Fitting a minibinder to a dienelactone hydrolase domain

The surface this binder covers is a short stretch of helix and the loops around it, on a dienelactone hydrolase domain-containing protein from Gammaproteobacteria. It mixes charged side chains with alanines and larger hydrophobic ones. The binder, 67 residues long, meets it with four strands and a loop. Every structure and binding effect here is a prediction, obtained by scoring modelled interfaces rather than by experiment.

Target sequence: MKTIIITDIFGRTAALERLTAEISEDALILDPYDSEFMNFKNEEAAYAYFSENVGLGSYADKLKQVLLEQQGGVLLIGFSVGASAIWNISGDESITVVKKAICYYGSQIRSNVVCNPRFPIELVFPSMERHFSVDELIHQLSGKQNVSIRQVSYLHGFMNKLSLNYDFQGYGEEIMYLNSTQRRD

Starting binder: MLLFSFKFRYKGQDFTIDLFRIGKNYVIGLEPENKNRFAYGELQEKSLEDLFKNFPEALERVLEEIS

Predicted structure:
């Protein structure tokens, strides 16, 4: 089973490459910037660039195109906008290769709660978000088929060493979890 | 793609250094092994020669974050 990492707004970074290497030797990385190293100075700069030049819709379309080219079972792991992109394509019946997805702090899922995923998705939400109630979003998503929800005590971005919210303990716990989830025969 | 990883001591601080190829760039991640404070930096260059030339300055910037 192939693993595909769907990046947050920072795109491909050394931090993400390290994370990827810790969970798989041959995982693919999908980013919104055509595999370029963007070297954003901070999250605000990354967000502005993503919003002006890419957008969630385009990122989700790119993900769909990549998935239609796959020939075997795929595990998706997405972060932030990457998690939201996974969610947004998860109801598409033409996508048949995804066996499971894990979506970390996909805050924009709140803009598409009517989506009904066609494959197992685990949603990992932070303890809080600045602009909306995480508890209310979890309530809206509860009971959907294929959806499991886990809330952690860490903040949005805790899996990214470039984030102010990076958390060493949370990162380590999730790396261990991800290794156990995607183990291959 | 991870090319290699190594430990490097600079001015008494141990670092884990990871070298990657990302797009057309060589990129390094610099993480001090410091029990008191987390710090992290990245450096990118088009060539290995420039990467090694600028490596000490990148180490200094990250080292300043933990002092």
């Amino acid at each position: 089973m192939k693993t595909i990492i769907i990046t947050d707004i920072f795109g491909r970074t050394a931090a993400l490459e390290r994370l990827t290497a810790e969970i798989s030797e041959d995982a693919l990385i999908l980013d919104p910037y055509d595999s370029e190293f963007m070297n954003f100075k901070n999250e605000e700069a990354a967000y502005a660039y993503f919003s002006e030049n890419v957008g969630l819709g385009s990122y989700a379309d790119k993900l769909k195109q990549v998935l239609l080219e796959q020939q075997g079972g795929v595990l998706l792991i997405g972060f932030s906008v990457g998690a939201s992109a996974i969610w947004n394509i998860s109801g598409d019946e033409s996508i048949t290769v995804v066996k499971k997805a894990i979506c970390y702090y996909g805050s924009q899922i709140r803009s598409n709660v009517v989506c009904n995923p066609r494959f197992p998705i685990e949603l990992v939400f932070p303890s809080m978000e600045r602009h909306f109630s995480v508890d209310e979003l979890i309530h809206q998503l509860s009971g959907k088929q294929n959806v499991s929800i886990r809330q952690v005590s860490y903040l949005h971005g805790f899996m990214n060493k470039l984030s102010l919210n990076y958390d060493f303990q949370g990162y380590g716990e999730e790396i261990m979890y991800l290794n156990s989830t995607q183990r291959r025969d | 793609m991870l090319l290699f990883s190594f430990k490097f001591r600079y001015k008494g601080q141990d670092f884990t250094i990871d070298l990657f190829r990302i797009g057309k760039n060589y990129v390094i991640g610099l993480e001090p092994e410091n029990k008191n404070r987390f710090a992290y930096g990245e450096l990118q260059e088009k060539s290995l020669e420039d990467l090694f030339k600028n490596f000490p300055e990148a180490l200094e910037r990250v080292l300043e974050e933990i002092s």

The target's helix supplies Ala14, Ala15, Glu17, Arg18 and Ala21, with Arg12 and Thr13 just before it. One neighbouring loop carries Phe37 and Asn39, and another carries Lys161, Leu162 and Tyr166. Each round makes substitutions in the running best, initially the starting binder, and is compared with it.

Problem: In round 1, what happens with M1R on the first strand, plus G23A and F38L in loops?

Solution: The variant is expected to be a much weaker binder. Positions 1 and 23 only graze the target, before and after. Binder Phe38 lies against target Lys161 and Tyr166, whereas Leu38 holds no stable contact, and binder Ile22 also loses target Thr13. Losing the flat ring is a plausible cause, though it is not tested alone.

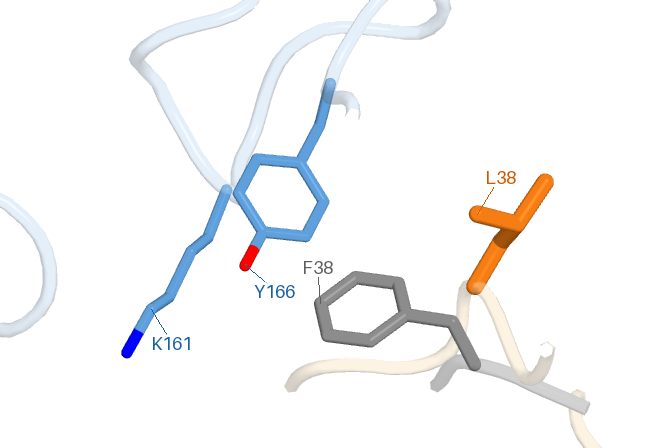
F38L near target Lys161 and Tyr166, with the old side chain gray, the new one orange and target residues blue. Here and below, any dashes link polar atoms that lie close in one sampled model; the text follows the consensus of the predictions, so the two can differ.

Problem: Round 2 combines D18E, E31Q and E42G on the second, third and fourth strands. How does it fare?

Solution: It is far inferior by the score, and the model cannot place it reliably. In the running best, binder Asp18 and Glu31 form salt bridges with target Arg18 and Lys161, while Glu42 hydrogen-bonds to the backbone of target Ala14 and Ala15. Lengthening one acid, neutralizing another and removing the third could each contribute.

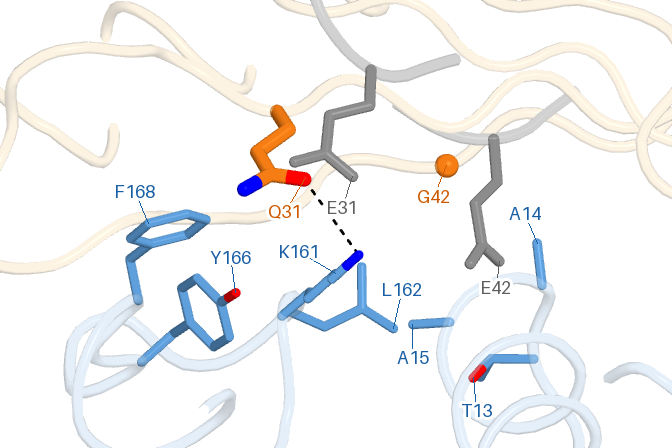
E42G and E31Q, with target residues including Ala14, Ala15 and Lys161.

Problem: What do F38N and Y40I in the loop, together with E42R, do in round 3?

Solution: Predicted binding drops sharply, with no dependable pose. Two rings go at once: Phe38, and Tyr40, which rests on target Ala15, Lys161 and Leu162. Arginine also reverses the charge at position 42, so the loss cannot be assigned to one substitution.

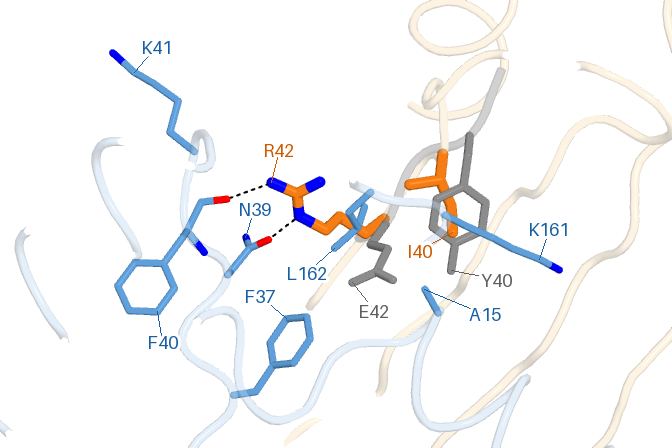
Y40I and E42R, with target residues including Ala15, Phe37, Lys161 and Leu162.

Problem: Round 4 makes a single loop substitution, Y40Q. What follows?

Solution: A much weaker binder is expected, and its placement is uncertain. Besides its packing, binder Tyr40 hydrogen-bonds to the backbone of target Ala15. Glutamine can make hydrogen bonds too, but it is flexible and lacks a broad face. The site probably needs the ring to fill the space and hold a polar group in position.

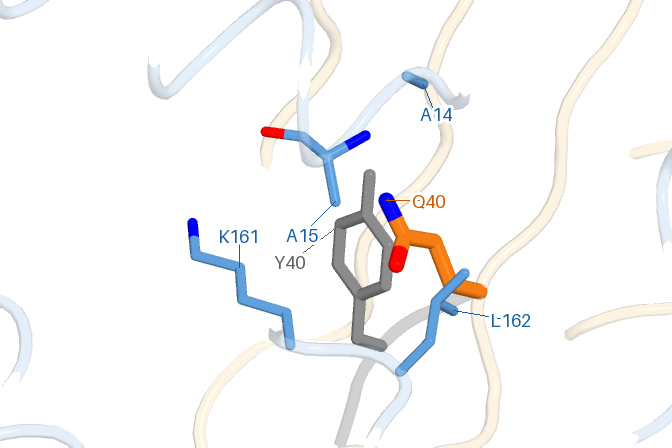
Y40Q beside target Ala14, Ala15, Lys161 and Leu162.

Problem: Round 5 changes the fourth strand with E42Q. What is the effect?

Solution: This variant is expected to be a stronger binder and becomes the running best. Glu42 touches target Thr13, Ala14 and Leu162 and bonds to the backbone of Ala14 and Ala15. Gln42 keeps the Ala14 bond, adds one to target Asn39 and leans on Phe37. Binder Val27 and Tyr40 gain contact with Ala14, while Ile22 loses Arg12, Thr13 and Phe37. A neutral amide likely costs less to bury than a charged acid, and it can donate hydrogen bonds as well as accept them.

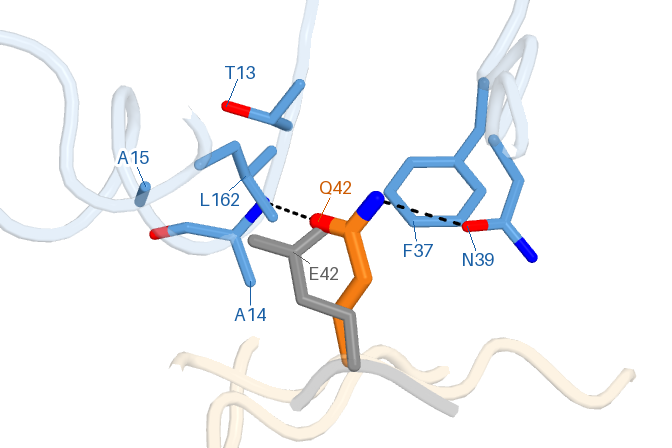
E42Q among target Thr13, Ala14, Ala15, Phe37, Asn39 and Leu162.

Problem: How do E31K, F38W and the fourth-strand substitution Q44L work together in round 6?

Solution: By the score they are far inferior, and no trustworthy pose emerges. Lys31 puts a positive charge where glutamate pairs with target Lys161, which may repel it. Tryptophan enlarges the ring at 38, and leucine replaces a glutamine lying on target Phe37. Their separate effects are unknown.

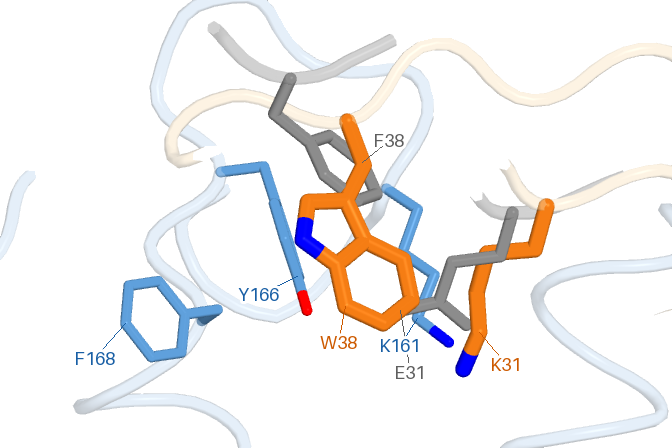
F38W and E31K near target Lys161, Tyr166 and Phe168.

Problem: Round 7 tries V27I on the third strand with F38Y and Q42L. What comes of it?

Solution: The design is expected to bind far more weakly, and the model settles on no convincing arrangement. Leucine cannot make the hydrogen bonds of Gln42, and isoleucine adds bulk where binder Val27 meets target Ala14 and Phe37. Either could matter, and the effect of Tyr38 cannot be separated from theirs.

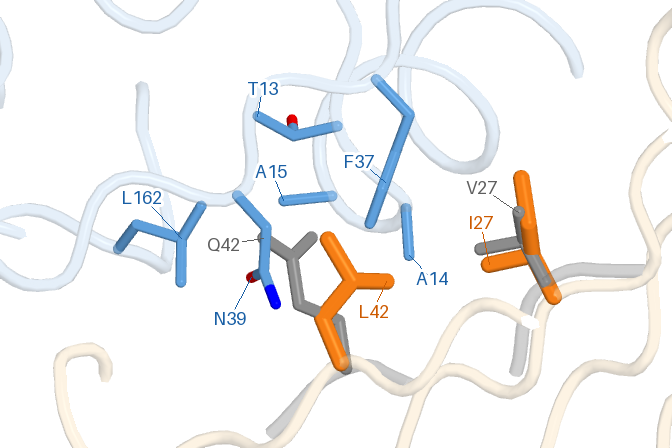
Q42L and V27I laid onto the earlier design's pose, with target residues including Ala14, Phe37 and Asn39.

Problem: What does Y40Q do in round 8, now with Gln42 nearby?

Solution: It is again far inferior by the score, without a reliable pose. In this background binder Tyr40 covers target Ala14 as well as Ala15, Lys161 and Leu162, and still bonds to the Ala15 backbone. The same result in both backgrounds suggests that this tyrosine is an anchor.

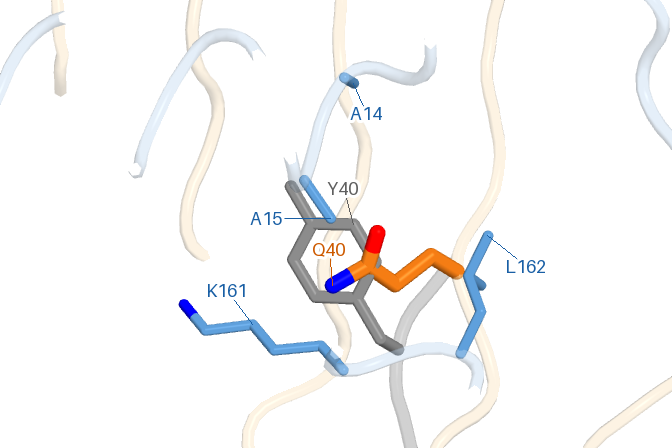
Y40Q in the Gln42 design, beside target Ala14, Ala15, Lys161 and Leu162.

Problem: Round 9 joins F20V and R21K on the second strand with F38Y. How does it compare?

Solution: It is superior by the score, and all three substitutions enter the running best. Binder Val20 keeps the phenylalanine's contacts with target Ala14 and Glu17 but leaves Arg18. Lys21 brushes Glu17, where arginine had no lasting contact, and Tyr38 keeps Lys161 and Tyr166.

Elsewhere, the backbone of binder Met1 bonds to Glu17, Asp18 packs against target Arg18, and Ile22 regains Arg12. Val27 loses Ala14, and Gln42 loses its Asn39 bond. The smaller valine may let the sheet settle against the helix, but no substitution can take sole credit.

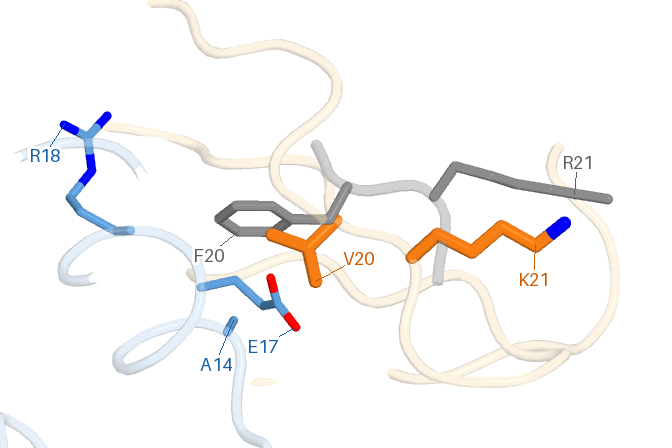
F20V and R21K beside target Ala14, Glu17 and Arg18.

Problem: Where do V20I, Q42A and Q44R take the design in round 10?

Solution: They give what is expected to be a much weaker binder, with no well-defined pose. Alanine removes the amide that bonds to target Ala14, along with much of the side chain touching Phe37 and Leu162. Extra bulk at 20 and a new charge at 44 may add to the loss.

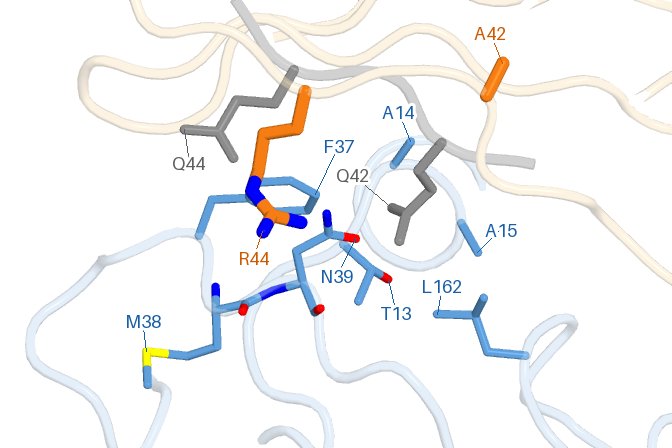
Q42A and Q44R laid onto the earlier design's pose, with target residues including Ala14, Phe37 and Leu162.

Problem: Round 11 makes Q42Y alone. What does a ring do here?

Solution: The variant is inferior by the score. Binder Tyr42 still lies against target Phe37 and Leu162, but loses both the packing and the backbone hydrogen bond at Ala14. Covering the hydrophobic neighbours apparently does not make up for a polar group placed at the start of the helix.

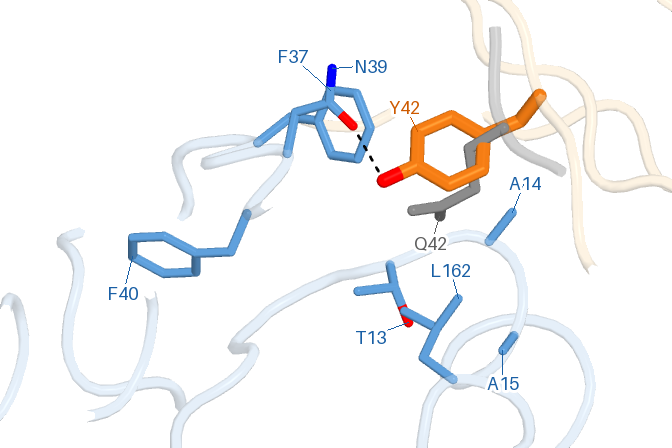
Q42Y, with target residues including Ala14, Phe37 and Leu162.

Problem: In round 12, what if Q42Y comes with V20A and E31Q?

Solution: Expected binding falls a long way, and the pose becomes uncertain. Since Q42Y alone costs less, the other substitutions probably contribute. Alanine offers less surface to target Ala14 and Glu17, and Gln31 cannot form the salt bridge with Lys161.

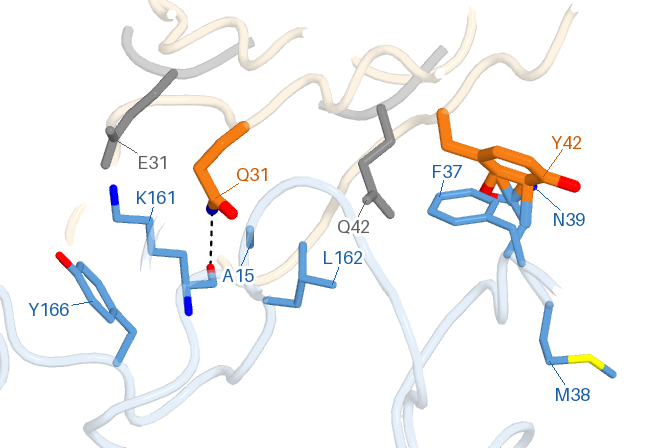
Q42Y and E31Q, with target residues including Phe37, Lys161 and Leu162.

Problem: Round 13 brings S5N on the first strand, D18S and Y38R. What is the result?

Solution: The design is expected to be a weaker binder. Binder Ser5 hydrogen-bonds to target Arg18, but Asn5 hardly reaches it, and Ser18 offers a hydrogen bond in place of the salt bridge. Arg38 bonds to the backbone of target Lys161 and Ser163 and still touches Tyr166, while Gln42 loses its packing on Ala14. The new bonds seem not to repay these losses.

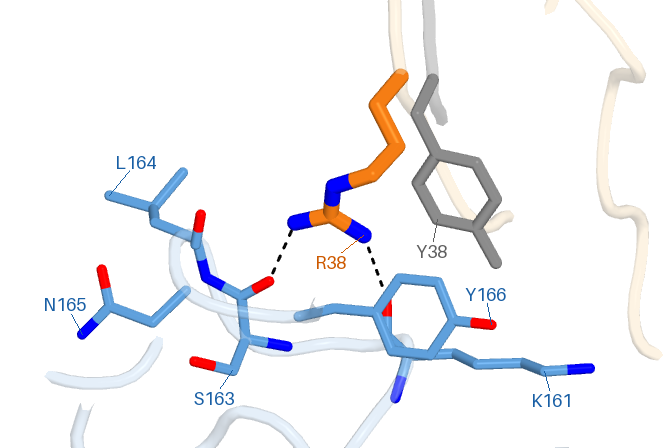
Y38R, with target residues including Lys161, Ser163 and Tyr166.

Problem: How does round 14 turn out, with D18E, Y38L and Q44N?

Solution: The score places it far below the running best, and its position on the target is unresolved. Leucine removes the ring lying on target Lys161 and Tyr166, as in round 1. The longer acid may fit target Arg18 less well, and the shorter amide may fall short of Phe37, but these remain guesses.

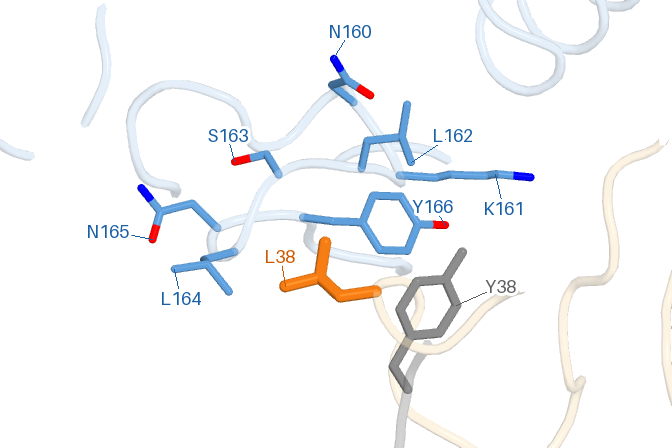
Y38L laid onto the earlier design's pose, beside the target segment from Asn160 to Tyr166.

Problem: Round 15 changes only the third strand, with V27Y. What happens?

Solution: A much weaker binder is predicted. Tyr27 touches target Phe37 just as valine does, but its binder neighbour Ile22 loses Thr13 and Phe37. The large ring probably crowds a space that valine shares comfortably with Ile22.

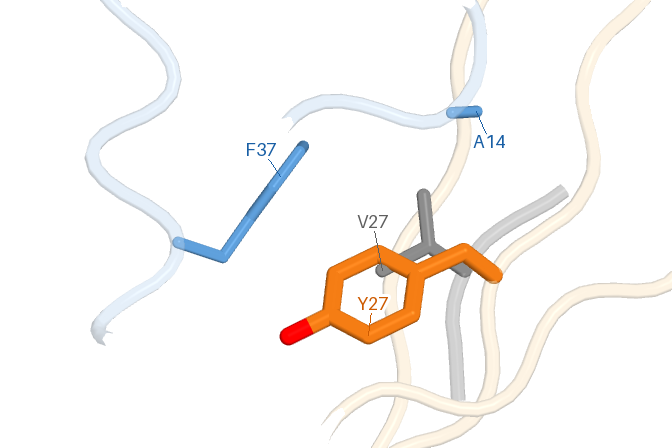
V27Y near target Ala14 and Phe37.

Problem: What do D18S, V20L and Y38H do in round 16?

Solution: This combination is far inferior by the score. Ser18 only skims target Arg18, so the salt bridge is gone. Leu20 keeps target Ala14 and Glu17, and His38 keeps Lys161 and Tyr166 while adding a bond to the Lys161 backbone. Binder Tyr40, though unchanged, loses its bond to Ala15. Both losses may matter, and neither substitution nor contact can be blamed alone.

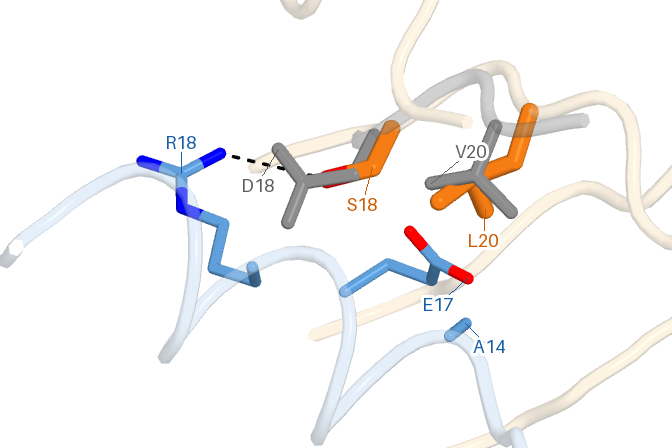
V20L and D18S beside target Ala14, Glu17 and Arg18.

The best design overall comes from round 9 and carries F20V, R21K, F38Y and E42Q. It is expected to be a much stronger binder than the start, and its interface is modelled with confidence.

Final binder: MLLFSFKFRYKGQDFTIDLVKIGKNYVIGLEPENKNRYAYGQLQEKSLEDLFKNFPEALERVLEEIS

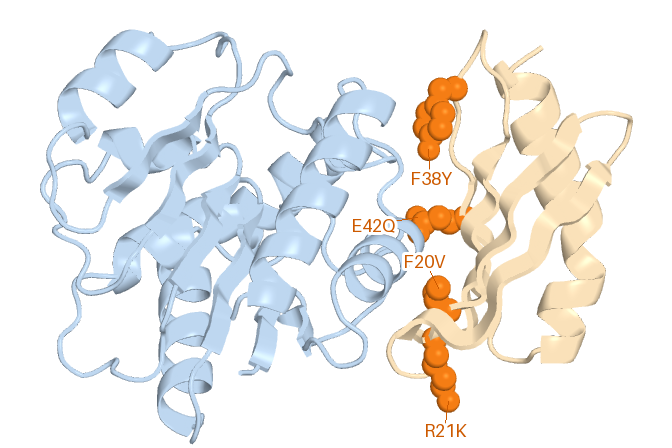
The final complex, with the target pale blue, the binder pale orange and side chains that differ from the start as orange spheres.

For this target, the predictions most clearly favor tyrosine at binder position 40 and glutamine at 42, which bond to the backbone of target Ala15 and Ala14 while packing against Leu162. They also favor a compact valine at 27, leaving room for Ile22 beside target Phe37. Substitutions made in groups give softer support for valine at 20 against the helix, phenylalanine or tyrosine at 38 against Lys161 and Tyr166, and glutamine at 44 on Phe37. The same goes for Ser5 and Asp18 facing target Arg18, and Glu31 facing Lys161. The predictions argue against replacing the ring at 40 with glutamine, putting a bulky ring at 27 or 42, and, less certainly, giving up either salt bridge.